Scientist: An arginine on a strand of the target shares its site with two valines and several glutamates. The target is the nucleoid-associated protein TDE_1548 from Treponema, and the binder is a nanobody, with both chains numbered sequentially.

Target sequence: MKNAKEIQAKIANIKSDLDQEVVEGVSGGGLVKIRLKGSFEVESIFLDPIAVDNRDVPMLQDLVRAAHNDAVAKLKELLQNKLGPLASLAGGLPF

Starting nanobody: QVQLQESGGGLVQAGGSLRLSCTTSGFTSGITVISWFRQAPGEEREFVGAILLSSGFTDYADSVKGRFTISRDNAKNTFYLQMNSLKTEDTAVYYCAARVGGLVISRSPRGYDYWGQGTQVTVSS

Modelled complex:
Amino acid sequence: MKNAKEIQAKIANIKSDLDQEVVEGVSGGGLVKIRLKGSFEVESIFLDPIAVDNRDVPMLQDLVRAAHNDAVAKLKELLQNKLGPLASLAGGLPF
Amino acid sequence: QVQLQESGGGLVQAGGSLRLSCTTSGFTSGITVISWFRQAPGEEREFVGAILLSSGFTDYADSVKGRFTISRDNAKNTFYLQMNSLKTEDTAVYYCAARVGGLVISRSPRGYDYWGQGTQVTVSS
């Protein structure tokens, strides 16, 4: 039987681990790369100059969205793996 | 079981270069991330950099970014840390570490399952 203090310590460890983990989302074969921390904070954005064309801004917007969503998908999988049984008991993650 | 062995440490003057090697052996097929950490006397282990083997994605600590590069020799199960423009602050014992089954790079020692014994790097002024 776990007590509230043990559960709080486990959650704090997971949070600390996430703060130290980094994913990279990629689109356009590498034209856009977005790095997210496990906290979902954007750490950096890379745009290849080839992708920056003022005549086709919608394409750049699509590439940025795709890279961000790719990074988010990787973070969601990471979080599911770390929370495991706890996520199942809570009825899944809020996101 | 994964075994890691670092080599290539030594004494080098500031501004110089050094290449460390990390040779992996045992059941290495499960390794997903190789990382380098370093530890100066009286300090905790500090993240240096890592490579995610599935994609080649690399991540480096800000203090070494642009000076250090991680690479891999697939034929030899060997990973390298190329250290250029060395500073006295880079003096430390350098460790390689391996993560099994993880899908992301971790900058924390807690993220790694296997560790080498370390190799000393000393940078003199």
């Amino acid at each position: 039987m776990k007590n509230a203090k043990e559960i709080q310590a486990k959650i704090a460890n997971i949070k600390s681990d996430l703060d130290q983990e980094v994913v990279e989302g990629v689109s356009g074969g590498g034209l856009v790369k977005i790095r997210l921390k496990g906290s979902f904070e954007v750490e950096s954005i890379f745009l290849d100059p080839i992708a920056v064309d003022n005549r086709d801004v919608p394409m750049l917007q699509d590439l940025v969205r795709a890279a961000h969503n790719d990074a988010v998908a990787k973070l969601k999988e990471l979080l599911q793996n770390k929370l495991g049984p706890l996520a199942s008991l809570a009825g899944g993650l809020p996101f | 079981q994964v075994q890691l062995q670092e080599s290539g440490g030594g004494l080098v003057q500031a501004g110089g270069s050094l290449r460390l090697s990390c040779t992996t052996s045992g059941f290495t097929s499960g390794i997903t991330v190789i990382s380098w950490f370093r530890q100066a006397p009286g300090e905790e282990r500090e993240f240096v950099g890592a490579i995610l083997l599935s994609s080649g994605f690399t991540d480096y600590a800000d203090s070494v970014k642009g000076r250090f590069t991680i690479s891999r020799d697939n034929a030899k199960n060997t990973f390298y840390l190329q250290m250029n423009s060395l500073k006295t602050e880079d003096t430390a014992v350098y460790y390689c570490a391996a993560r099994v089954g993880g899908l992301v790079i971790s900058r924390s020692p807690r993220g790694y399952d296997y560790w080498g014994q370390g190799t000393q790097v000393t940078v003199s002024s």

How do they meet?

Colleague: All structures and binding effects here are computed predictions, not experimental findings. The nanobody's CDR2 loop lies against that arginine, target Arg35. Its CDR3 loop runs along target residues Gln20 to Val23 and reaches the nearby helices.

Scientist: Take F57V with R107L. Binder Phe57, in CDR2, rests on target Val22, Val23, Glu24 and Arg35. Binder Arg107, in CDR3, touches target Gln20 and Val22, hydrogen-bonds to the Gln20 backbone and forms a salt bridge with Glu43. Does binding rise?

Colleague: No, predicted binding falls, and the start remains the incumbent, our best so far. No reliable pose emerges. Losing both an aromatic surface and a charge pair may explain it.

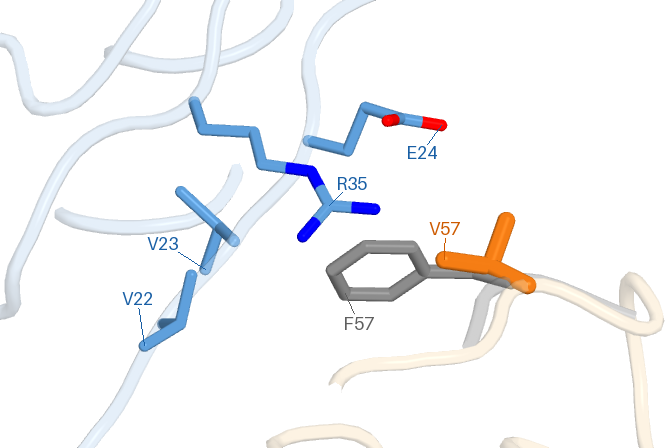
F57V laid onto the earlier pose, with the old side chain gray, the new one orange and target Val22, Val23, Glu24 and Arg35 blue. In every panel, a dashed line is a polar contact in that particular model; some don't hold up in repeat predictions, and the text doesn't count them.

Scientist: F57R changes that same phenylalanine, while R110Y replaces a CDR3 arginine paired with target Asp17. Could they cost the binder some grip?

Colleague: Yes, the modelled grip loosens, and the placement is uncertain. An arginine beside target Arg35 may be repelled, and tyrosine cannot keep the salt bridge.

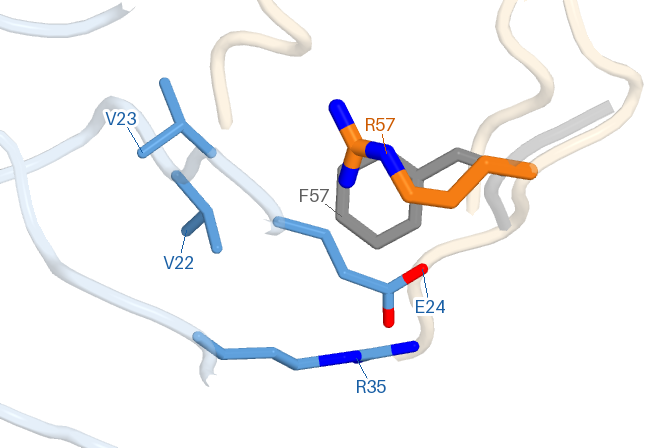
F57R laid onto the earlier pose, beside target Val22, Val23, Glu24 and Arg35.

Scientist: Binder Val104, in CDR3, sits against target Glu21, Val23 and Leu78. Verdict on V104L together with F57Y?

Colleague: Detrimental, by prediction, so the start stays. Both side chains grow and could crowd the target strand, but without a dependable pose that is a guess.

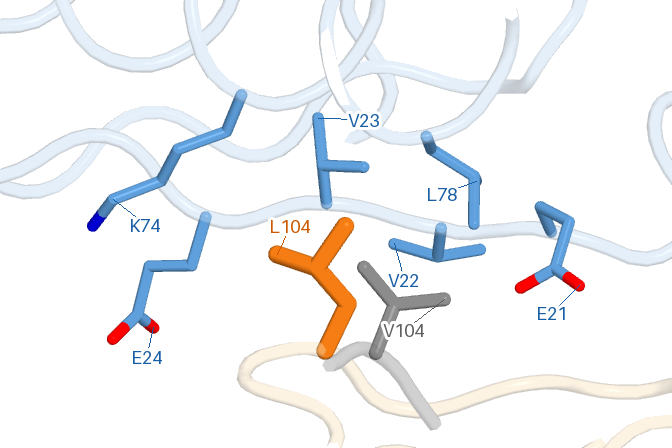
V104L among target Glu21 to Glu24, Lys74 and Leu78.

Scientist: Binder Thr58, next to Phe57, hydrogen-bonds through its backbone to target Arg35. Does binding rise after F57M and T58E?

Colleague: Yes, predicted binding rises greatly, and this becomes the incumbent. Met57 touches target Val22, Glu24 and Arg35, while Glu58 keeps the backbone bond. Flexible methionine may fit more easily, and a negative charge may suit Arg35, though no new salt bridge appears. Neither change can take the credit alone.

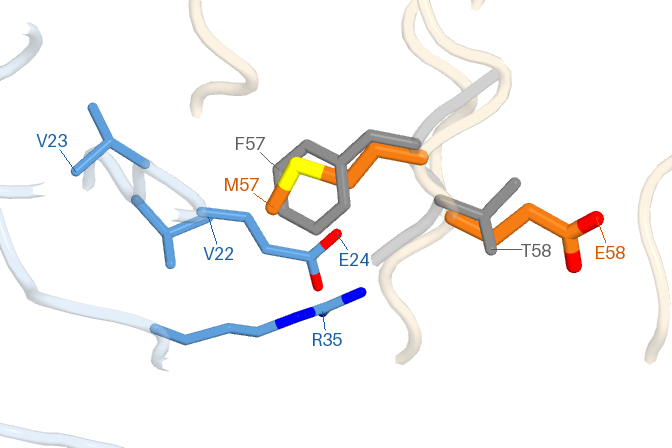
F57M and T58E beside target Val22, Val23, Glu24 and Arg35.

Scientist: Binder Arg99, in CDR3, pairs with target Glu21 but lies near the positive Lys82. Could R99N weaken the hold?

Colleague: No, the computed hold tightens, and Asn99 is carried forward. It makes no lasting target contact, and binder Val104 leaves target Glu21. Relief from repulsion by Lys82 may outweigh the lost salt bridge in this setting.

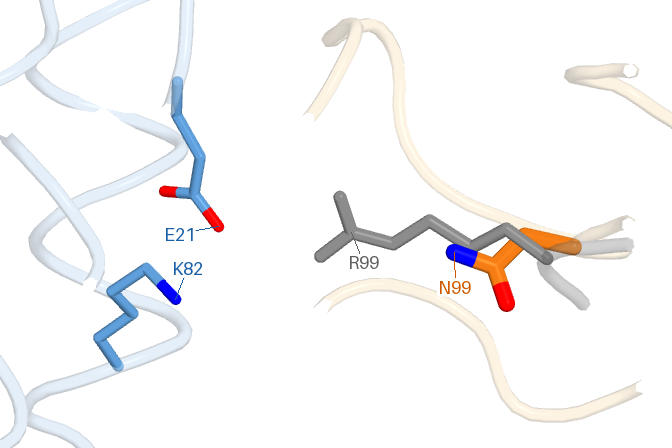
R99N with target Glu21 and Lys82.

Scientist: Binder Met57 now covers target Val22 to Glu24 and Arg35, and binder Val104 meets target Val23 and Leu78. Verdict on M57Y with V104F?

Colleague: Strongly detrimental in the predictions, with no trustworthy pose. Two aromatic rings may be too bulky here. This echoes the earlier pairing of tyrosine with a larger residue at 104, again without separating their effects.

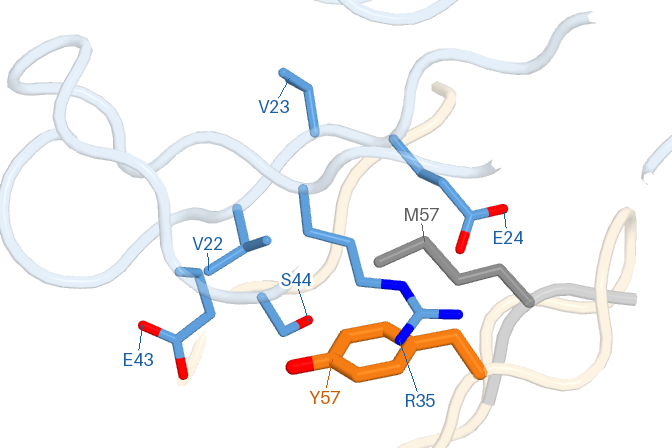
M57Y near target Val22 to Glu24, Arg35, Glu43 and Ser44.

Scientist: Binder Glu58 has its backbone bond to target Arg35, and binder Arg110 its bridge to target Asp17. Do E58T and R110S improve binding?

Colleague: No, it is expected to fall. Thr58 keeps the backbone bond, Ser110 only grazes Asp17, and binder Val104 regains target Glu21. The missing salt bridge is a plausible cause, though losing the charge at 58 could also matter.

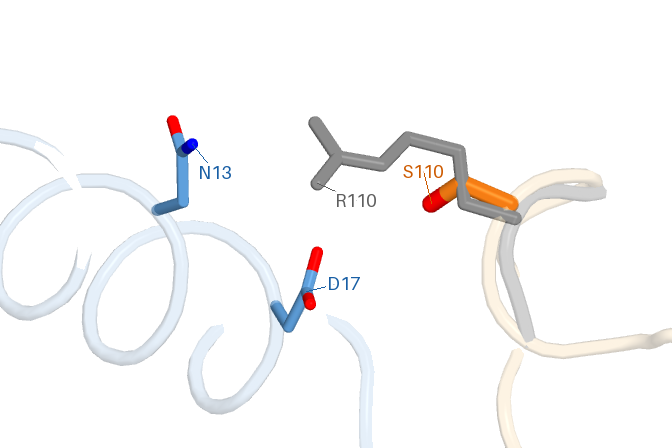
R110S with target Asn13 and Asp17.

Scientist: Could M57L alone cost some grip, given methionine's spread over target Val22 to Glu24 and Arg35?

Colleague: Yes, the predicted grip loosens, so methionine stays. Of that patch, Leu57 retains only Glu24, although binder Val104 again picks up target Glu21. Leucine is also hydrophobic, but its shorter, branched shape probably cannot span this surface.

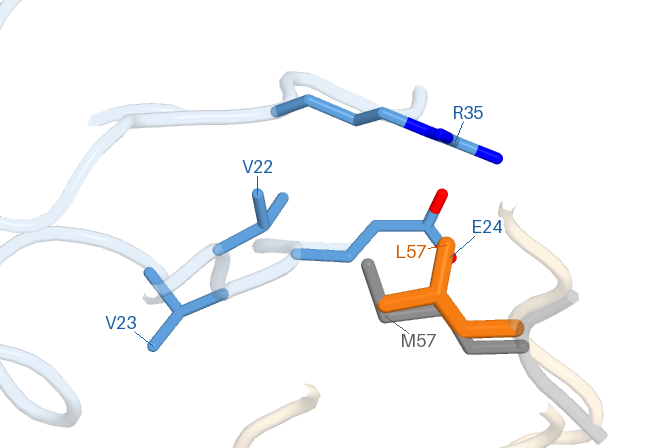
M57L against target Val22, Val23, Glu24 and Arg35.

Scientist: Binder Asn99 has no steady partner, while binder Val104 leans on target Val23 and Leu78. Verdict on N99R with V104A?

Colleague: Beneficial, as modelled, making this the incumbent. Arg99 again pairs with target Glu21 near Lys82. Ala104 only brushes target Glu21 to Val23 and Leu78, and binder Leu103 gains target Lys74. Alanine is the sole difference from the earlier incumbent with Met57, Glu58 and Arg99, so it seems responsible, perhaps by giving the loop room to settle.

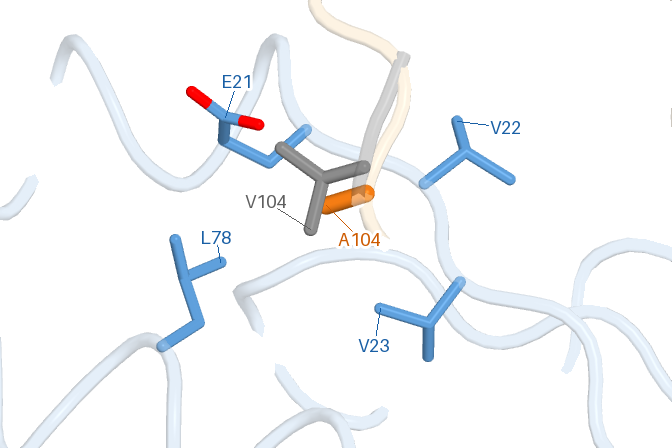
V104A with target Glu21, Val22, Val23 and Leu78.

Scientist: Here binder Met57 touches target Val22, Glu24 and Arg35, and binder Ser108, in CDR3, touches target Gln20. Does binding rise with M57F and S108G?

Colleague: No, predicted binding stays about level, and the incumbent stands. Phe57 adds target Val23, Gly108 hardly reaches Gln20, and binder Arg107 comes near the like-charged target Arg35. Gains and losses may cancel, or both changes may matter little.

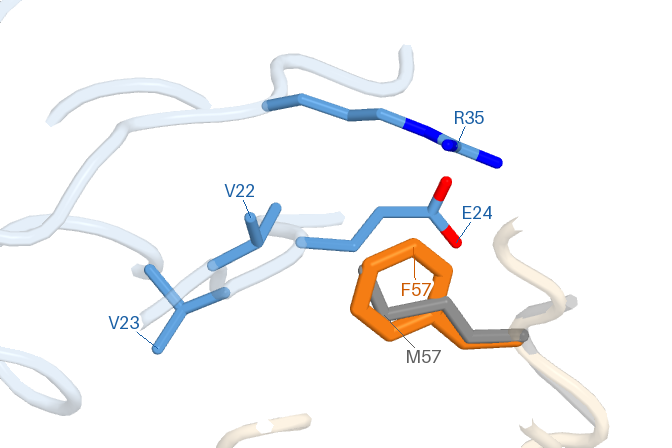
M57F against target Val22, Val23, Glu24 and Arg35.

Scientist: Binder Arg107 still bonds to the target's Gln20 backbone, lies on Val22 and pairs with Glu43. Could R107D loosen the grip?

Colleague: Yes, the computed grip loosens sharply, and no convincing pose remains. Aspartate is shorter and oppositely charged, so it probably gives up the packing and turns attraction to Glu43 into repulsion.

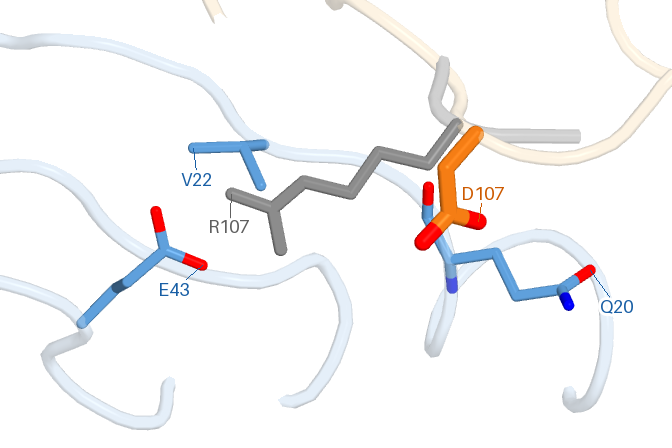
R107D with target Gln20, Val22 and Glu43.

Scientist: What is the verdict on R107Y at that same spot, plus R99I, replacing the binder's partner for target Glu21?

Colleague: Heavily detrimental, by prediction. Tyr107 keeps the backbone bond, rests on target Gln20 and hydrogen-bonds to Glu43, while Ile99 finds no stable partner. Binder Leu103 gains target Glu77, but binder Asp59 loses its salt bridge to target Arg35. A neutral hydrogen bond is probably poor compensation for the lost charge pairs.

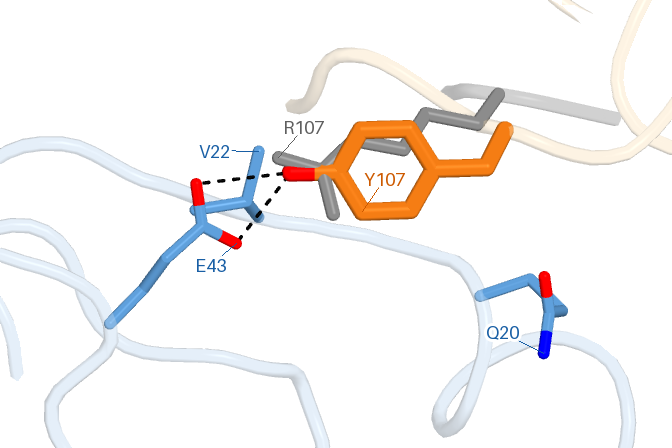
R107Y with target Gln20, Val22 and Glu43.

Scientist: Does binding rise with R99W alone, replacing the arginine near target Glu21 and Lys82?

Colleague: No, modelled binding is roughly flat, so Arg99 stays. Trp99 lies against Glu21. Binder Leu103 trades target Lys74 for Glu77 and Leu78, and binder Arg107 loses target Val22. New packing and less repulsion may offset the lost bridge.

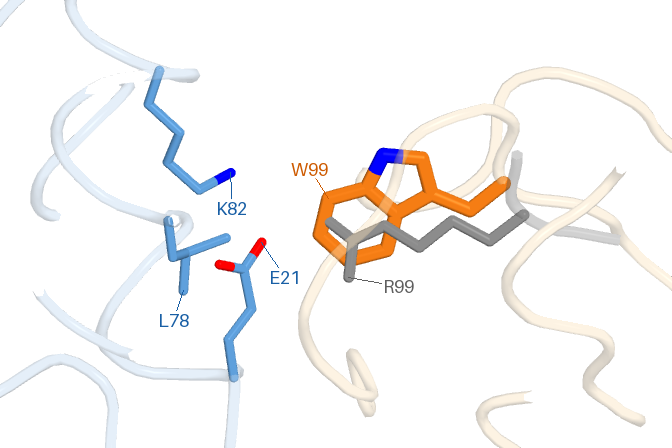
R99W with target Glu21, Leu78 and Lys82.

Scientist: In CDR3, binder Ile105 shares a backbone hydrogen bond with target Val22, and binder Ser106 skims target Gln20 and Glu21. Could I105L with S106Y cost some grip?

Colleague: Yes, the predicted grip is far weaker, with no reliable placement. Altered branching or the large ring might disturb the close backbone pairing, but the cause is unresolved.

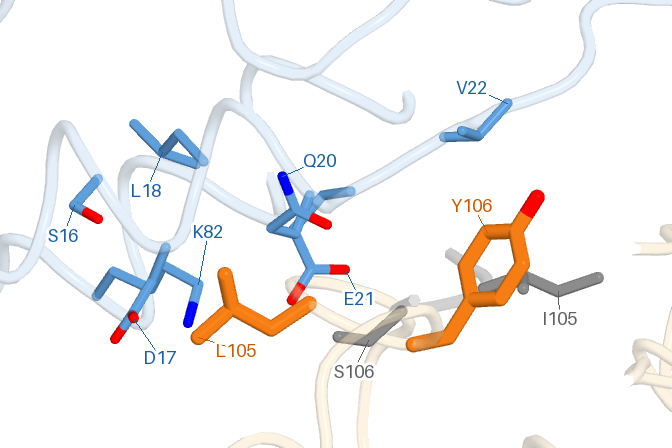
I105L and S106Y laid onto the earlier pose, near target Asp17, Gln20, Glu21, Val22 and Lys82.

Scientist: Binder Asp59, in CDR2, pairs with target Arg35 near the negative Glu43, and binder Arg99 pairs with target Glu21. Verdict on D59E with R99F?

Colleague: Very detrimental, as computed. Glu59 keeps both neighbours, while Phe99 has no persistent contact. Binder Leu103 and Ser106 gain target Glu77 and Glu21 respectively, and binder Arg107 loses target Val22. These contacts do not explain so large a drop, since asparagine and tryptophan at 99 also give up the salt bridge.

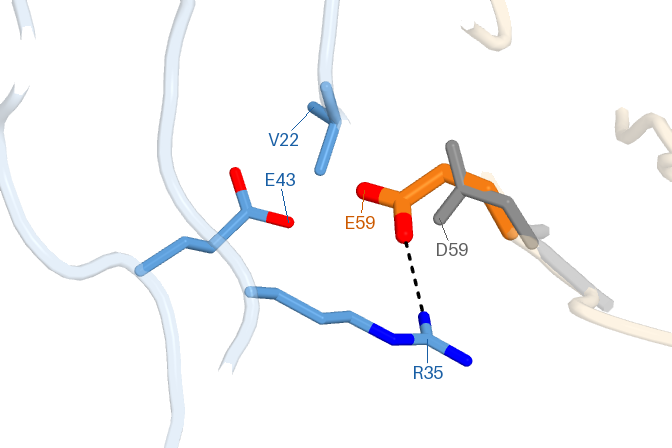
D59E with target Val22, Arg35 and Glu43.

Scientist: Binder Ser108 rests on target Gln20. Does binding rise after S108T?

Colleague: No, it is predicted to stay much the same, and the incumbent holds. Thr108 also rests on Gln20, so its extra methyl group apparently adds little.

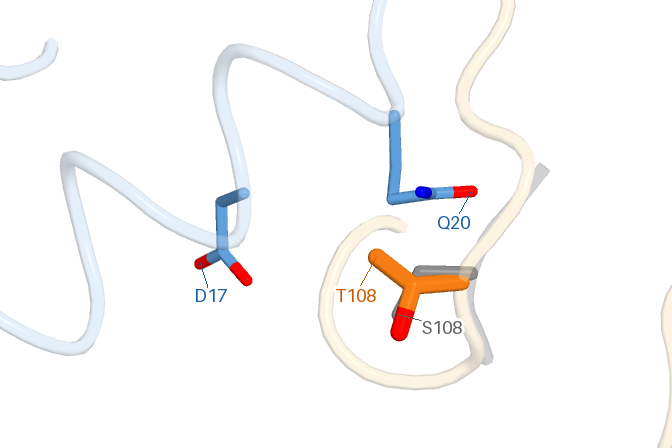
S108T with target Asp17 and Gln20.

Scientist: Which design comes out best overall?

Colleague: The one carrying F57M, T58E and V104A. It is predicted to bind far better than the start, with a confidently modelled interface.

Its sequence: QVQLQESGGGLVQAGGSLRLSCTTSGFTSGITVISWFRQAPGEEREFVGAILLSSGMEDYADSVKGRFTISRDNAKNTFYLQMNSLKTEDTAVYYCAARVGGLAISRSPRGYDYWGQGTQVTVSS

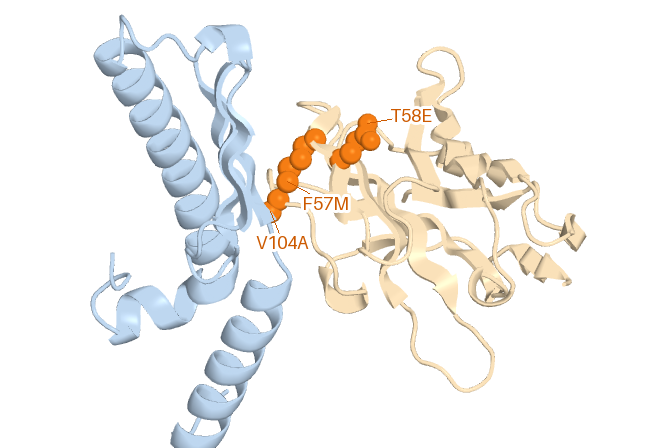
The whole complex, with the target pale blue, the binder pale orange and the side chains changed by F57M, T58E and V104A as orange spheres.

Scientist: So what does this target want from a binder?

Colleague: The predictions favor close backbone pairing supported by complementary charges. Binder Ile105 and Arg107 bond to the backbone of target Val22 and Gln20. Binder Arg107, Arg110 and Asp59 pair with target Glu43, Asp17 and Arg35 respectively, with the clearest evidence for Arg107.

On the binder, they also favor a side chain at 57 that spans the patch by target Arg35, such as methionine or possibly phenylalanine, alongside glutamate at 58 and a small alanine at 104. Position 99 is more permissive, accepting arginine, tryptophan or, in one setting, asparagine, and 108 takes serine or threonine.

They argue against aspartate at 107 and leucine at 57. Extra bulk at 59, 104 or 106 also looks risky, although that evidence comes only from paired changes.